Client: Which surface of the target does this nanobody cover?

Consultant: A largely helical face and its neighbouring loops and strands, on a cullin neddylation domain-containing protein from Peronosporaceae. All structures and outcomes here are computed, with no experimental confirmation.

Client: The target sequence is: MLTNCSPKVVKVATREVEEDRKMALQASIVRVLKTRRDILEPQLMIEVAEMLVSQFVPTATAIKQNVEILIQKEYLRRHESDPTRFLYAA

The starting binder is: QVQLQESGGGLVQPGGSLRLSCAASGSTSSNGLGGWYRQVPGKERELVATISTPFFPVFADSARGRFTISRGNAKNTVYLQMNNLKPEDTAVYYCWSQVGRLAIALTWGQGTQVTVSS

Predicted complex (target, then binder):
Amino acid sequence: MLTNCSPKVVKVATREVEEDRKMALQASIVRVLKTRRDILEPQLMIEVAEMLVSQFVPTATAIKQNVEILIQKEYLRRHESDPTRFLYAA
Amino acid sequence: QVQLQESGGGLVQPGGSLRLSCAASGSTSSNGLGGWYRQVPGKERELVATISTPFFPVFADSARGRFTISRGNAKNTVYLQMNNLKPEDTAVYYCWSQVGRLAIALTWGQGTQVTVSS
């Protein structure tokens, strides 16, 4: 039995989904930091996850990775004596 | 002042399970934020799991699907059920509490050693 001459091509938009999630994570992190100015890491994780839950459920690992990106971009910084505490820098 | 006591750590073979407990006492133990960090010597500590009432927990990638976090009936205890343990899970596990989002520091327990080794 021969297969269809025009097989259905399953397009994987994994890259676009990942970029959309990264952008949503960074926007949410900045929004929380602009409002709070000073926040502990577990509270940041909870607030970002609550903002995004209708779209996807982020992991602490993903949130932390994007926090590091935003620190490199100088939107936020770590507290000098408490690494679990983040400050808005921009 | 909240005081935290961890228990349940120990030595376990790969693929095994452990249940960590954190008992909180003091003025705010029933409603505070709670969860677990872990620290491997020489590395940054990592948030493993956090739970807030009544919301869903947040997990590290490495913990999602293998670990479960819950509160006890009186809500002064937080449990971390760790299944299908791997050598990479070897660390000191710390429970923590944060009273309100305006807290300026976490309250920590003393830590409990988890060792996953054949």

Consultant: Numbering runs sequentially along each chain, not by an antibody scheme. Each mutant is compared with the parent, the best design so far.

Client: Binder Thr50 touches target Ile46, Gln98 touches Leu40, and Arg101 lies against Arg36. How does binding shift with T50W/Q98T/R101D?

Consultant: Sharply downward, in the prediction. No reliable pose emerges, and the three changes can't be separated.

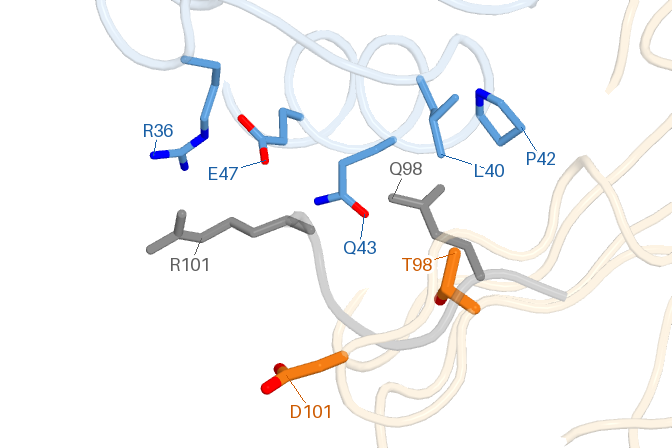
R101D and Q98T overlaid on the parent's pose near target Arg36 and Leu40, with old side chains gray, new ones orange and target residues blue. Dashes in these pictures mark polar contacts in a single prediction; the discussion ignores those that don't recur across predictions.

Client: Does binding rise after L33T/F59L/R101P? Besides Arg101, this replaces binder Leu33, against target Gln43, and Phe59, backbone-bonded to target Ala60.

Consultant: No, predicted binding falls steeply. Without a dependable pose, no single change can be blamed.

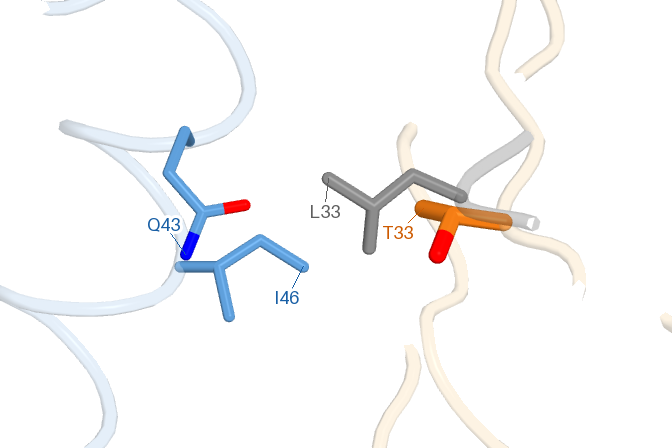
L33T overlaid on the parent's pose near target Gln43 and Ile46.

Client: Is R101D alone tolerated, given the like charges of binder Arg101 and target Arg36?

Consultant: No, much predicted affinity is lost, and the binder finds no convincing placement. An opposite charge looks attractive, but arginine's long side chain may matter more than the repulsion.

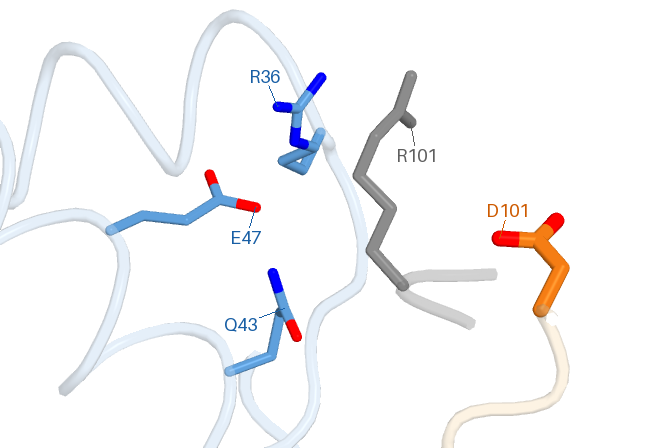
R101D overlaid on the parent's pose near target Arg36, Gln43 and Glu47.

Client: Binder Phe56, in CDR2, rests on target Ala49, Val53 and Val57. Is binding preserved with F56Y?

Consultant: No, it's predicted to be greatly reduced, with the pose uncertain. That nonpolar patch may accommodate the added hydroxyl poorly.

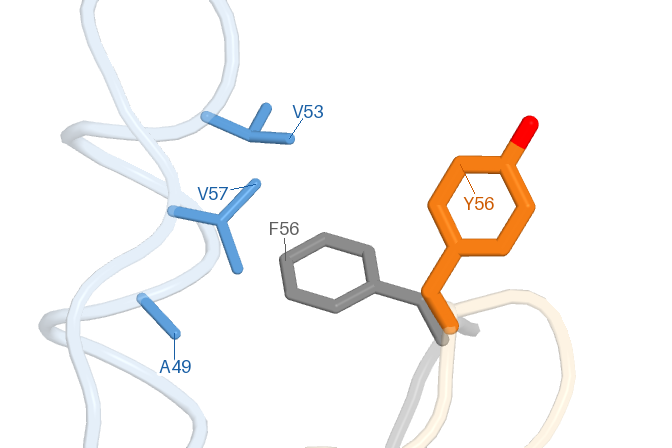
F56Y overlaid on the parent's pose near target Ala49, Val53 and Val57.

Client: Is A103T likely to strengthen binding? Binder Ala103, in CDR3, only grazes target Leu40.

Consultant: Yes, likely, and this becomes the parent. Thr103 makes no lasting contact, but binder Val58 gains target Met45 and binder Ile104 gains Leu40. The benefit may be indirect, through loop shape.

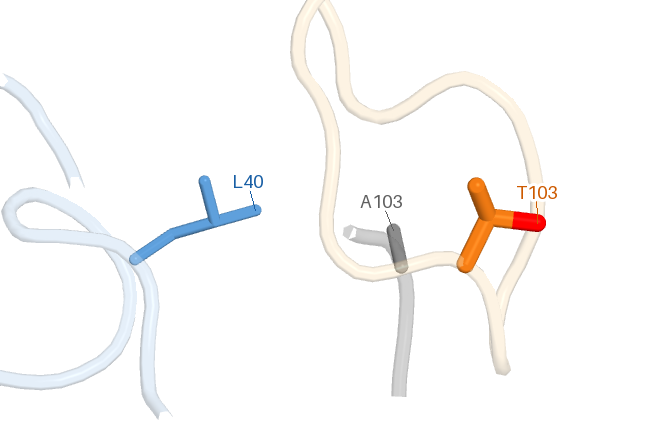
A103T beside target Leu40.

Client: In this parent, Arg101 has no consistent target contact. How does R101P shift binding?

Consultant: Far downward, as modelled, leaving no trustworthy pose. Contacts don't explain it; proline may restrict the CDR3 backbone.

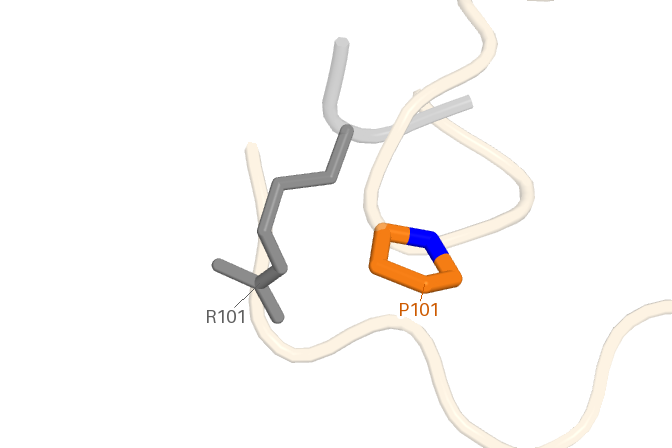
R101P overlaid on the parent's pose, with no target residue close enough to draw.

Client: Binder Leu33 touches target Pro42 and Gln43, while binder Asn31 and Pro57 make no regular contact. Does binding rise after N31L/L33F/P57A?

Consultant: No, computed binding falls heavily. Phe33 trades Pro42 for Ile46, and the other two remain uninvolved. The ring may fit poorly, though it isn't isolated here.

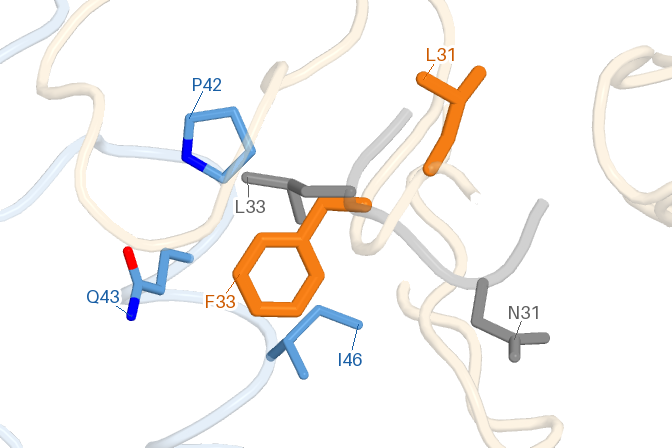
L33F and N31L, with target Pro42, Gln43 and Ile46.

Client: Is F55Y/F56E/F59V tolerated? Binder Phe55 meets target Ile46 and Glu50, Phe56 meets Val53, and Phe59 bonds to Ala60.

Consultant: No, predicted affinity drops greatly and the pose is unresolved. Putting a charge on the nonpolar patch is one possible cause.

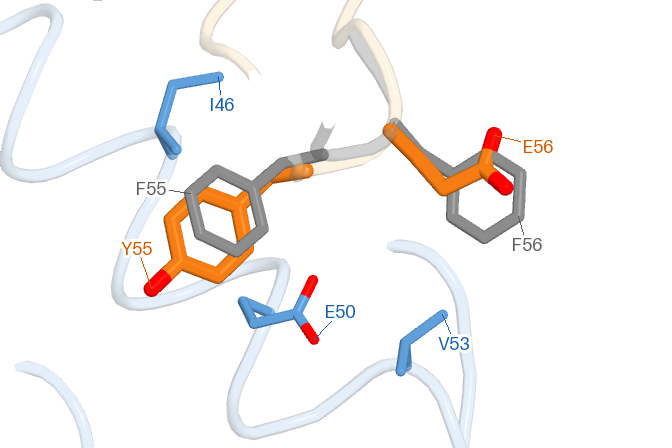
F55Y and F56E overlaid on the parent's pose near target Ile46, Glu50 and Val53.

Client: Is binding preserved with L33F alone, replacing the leucine against target Pro42 and Gln43?

Consultant: No, it's expected to be much reduced, with no reliable placement. This change suffices to do harm, perhaps because the site favors leucine's size and shape.

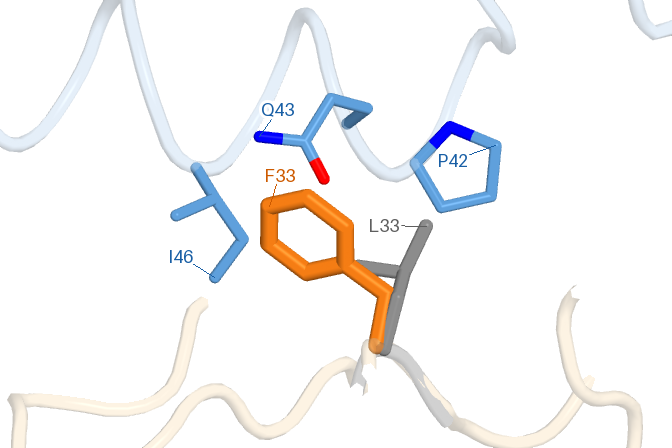
L33F overlaid on the parent's pose near target Pro42, Gln43 and Ile46.

Client: Binder Ile51 makes no stable target contact. Is I51P likely to strengthen binding?

Consultant: No, it probably weakens it greatly. The binder shifts, gaining some contacts, but its Leu33 loses target Gln43 and its Val58 loses Met45 and Ile46. Proline lacks a backbone NH and may distort the base of CDR2.

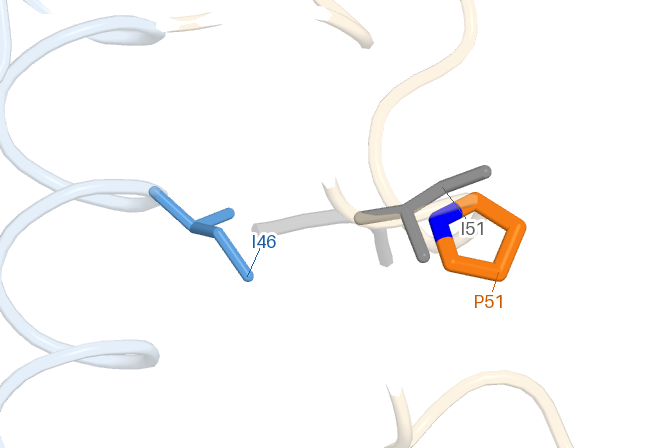
I51P, with target Ile46.

Client: How does binding shift with L33S/F59E/I104P? Alongside Leu33 and Phe59, it replaces binder Ile104, which touches target Asp38, Leu40 and Arg85.

Consultant: Strongly downward, by prediction. Ser33 and Pro104 only brush the target, and binder Arg64 loses its bond to target Val57. Glu59 keeps the backbone bond to Ala60, so reduced packing elsewhere may be responsible.

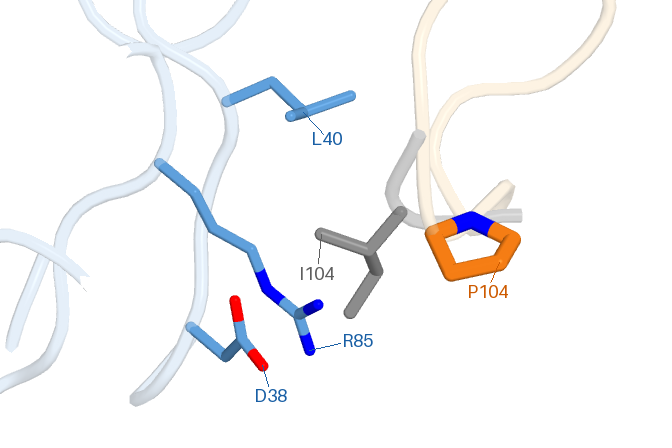
I104P near target Asp38, Leu40 and Arg85.

Client: Does binding rise after T103A/I104T/A105H? Binder Thr103 has no firm contact, Ile104 sits as just described, and Ala105 skims target Leu40.

Consultant: Yes, predicted binding rises, making this the parent. Thr104 forms a backbone hydrogen bond to target Arg85, Ala103 grazes Leu40, and His105 grazes Leu40 and Asp82. Binder Leu33 also gains target Ile46, and Tyr37 packs against Glu41 and Pro42. The loop may seat better, but the credit is shared.

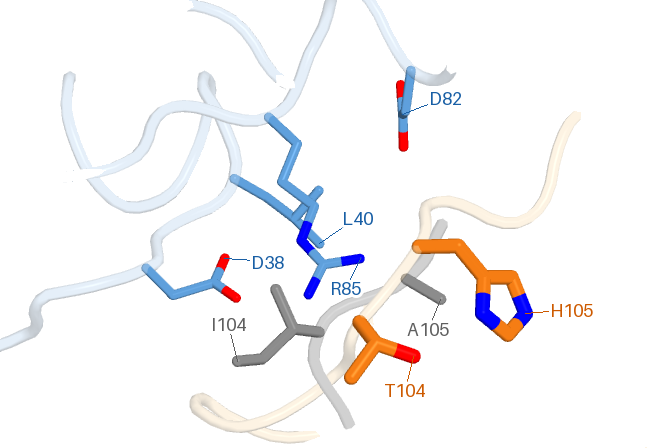
I104T and A105H near target Asp38, Leu40, Asp82 and Arg85.

Client: Binder Arg101 now touches target Arg36 and Gln43, while Asn31 and Gly100 make no persistent contact. Is N31L/G100S/R101P tolerated?

Consultant: No, modelled affinity falls steeply, with no credible pose. That fits the earlier R101P result, though the other changes may contribute.

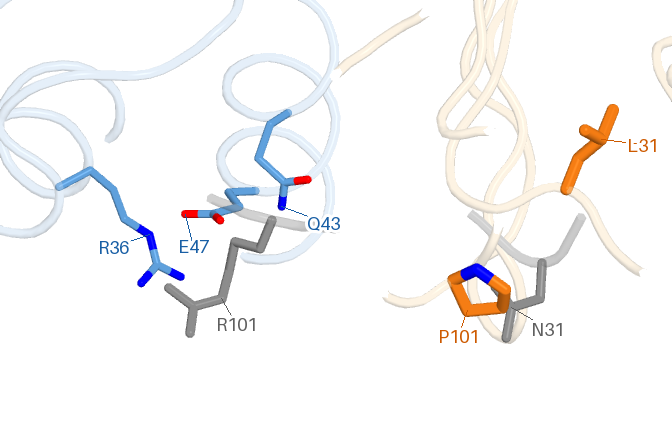
R101P and N31L overlaid on the parent's pose, with target Arg36, Gln43 and Glu47.

Client: Is binding preserved with L33I/F56E/V58I? Binder Leu33 covers target Pro42, Gln43 and Ile46; Phe56 covers Ala49, Glu50 and Val53; Val58 covers Ile46 and Ala60.

Consultant: No, it's predicted to be far weaker. Ile58 adds target Met45 and Ala49, but Ile33 and Glu56 lose hold, and the Thr104 bond disappears. Those losses probably outweigh the added packing.

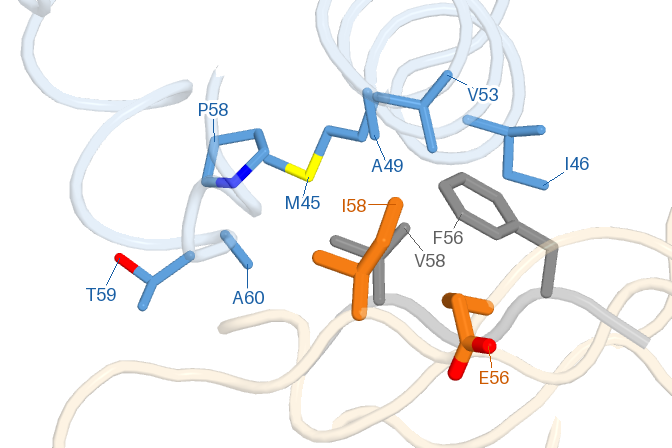
V58I and F56E near target Met45, Ile46, Ala49, Val53 and Ala60.

Client: Is R101K, again opposite target Arg36 and Gln43, likely to strengthen binding?

Consultant: No, probably neutral, so the parent stays. Lys101 keeps Gln43 and remains near Arg36 without packing on it, while binder Glu44 loses its salt bridge to target Arg78. Since aspartate and proline fared badly, a long, positive side chain seems to suit position 101.

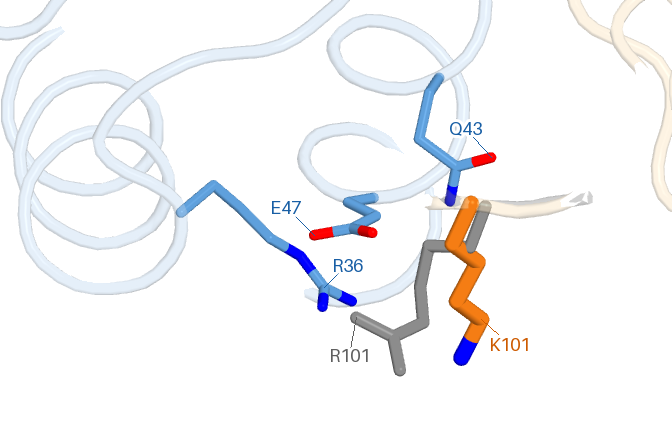
R101K near target Arg36, Gln43 and Glu47.

Client: How does binding shift with S52G/F56S/T104D? Binder Ser52 grazes target Ile46, Phe56 covers its patch, and Thr104 bonds to Arg85.

Consultant: Well downward, computationally, by a large margin. Asp104 forms a salt bridge with target Arg85, but Gly52 and Ser56 scarcely reach the target, and the Glu44 bridge goes. The new charge pair probably can't repay the missing ring.

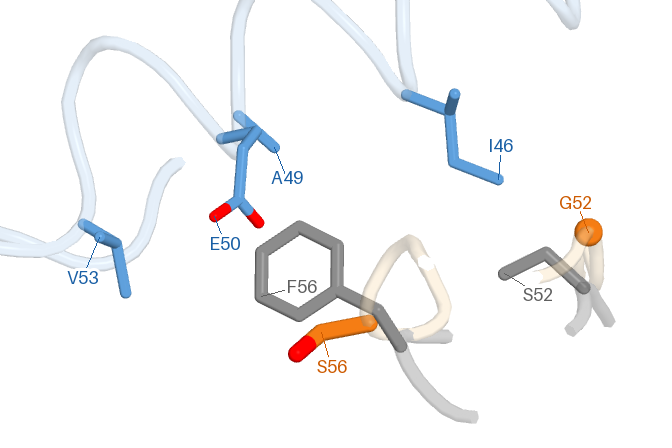
F56S and S52G near target Ile46, Ala49, Glu50 and Val53.

Client: Does binding rise after T50Q/F56Y/R101G? Binder Thr50 touches target Ile46, with Phe56 and Arg101 placed as before.

Consultant: No, predicted binding falls drastically and no pose is dependable. F56Y was harmful alone in the starting design, but the blame can't be divided here.

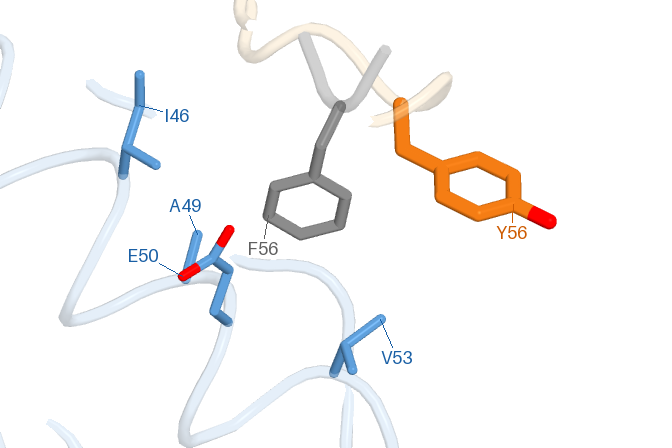
F56Y overlaid on the parent's pose near target Ile46, Ala49, Glu50 and Val53.

Client: Which design comes out best?

Consultant: The T103A/I104T/A105H mutant, predicted to bind far better than the start, with a confidently modelled interface. Position 103 is alanine again, so only I104T/A105H remain.

Its sequence is: QVQLQESGGGLVQPGGSLRLSCAASGSTSSNGLGGWYRQVPGKERELVATISTPFFPVFADSARGRFTISRGNAKNTVYLQMNNLKPEDTAVYYCWSQVGRLATHLTWGQGTQVTVSS

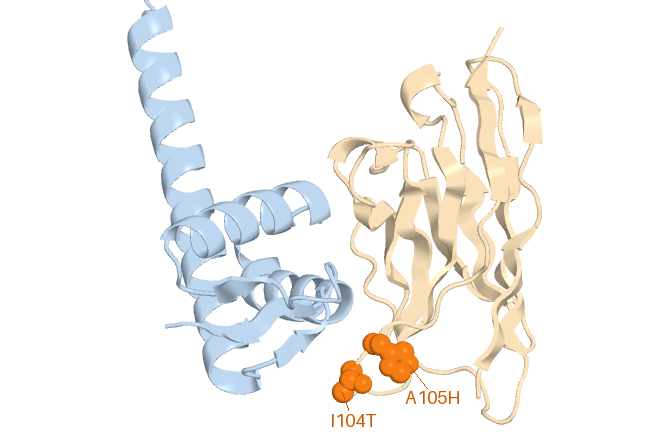
The final complex, with the target pale blue, the binder pale orange and side chains differing from the start as orange spheres.

Client: What does this target want from a binder?

Consultant: The predictions favor nonpolar cover along its helix from Pro42 to Val53, especially binder Leu33 over Pro42, Gln43 and Ile46, and Phe56 over Ala49 and Val53. They also favor arginine or lysine at binder position 101, despite target Arg36, and the Thr104/His105 combination near target Arg85 and Asp82.

Other modelled supports were never changed alone. Binder Leu47, Thr50, Val58, Trp96, Gln98 and Leu106 supply packing. Binder Tyr37, Phe59, Asp61 and Arg64 hydrogen-bond to target Glu41, Ala60, Thr59 and Val57 respectively, and binder Glu44 pairs with target Lys64 and Arg78.

On the binder, the predictions argue against phenylalanine at 33, a hydroxyl or charge at 56, aspartate at 101, and proline at 51 or 101.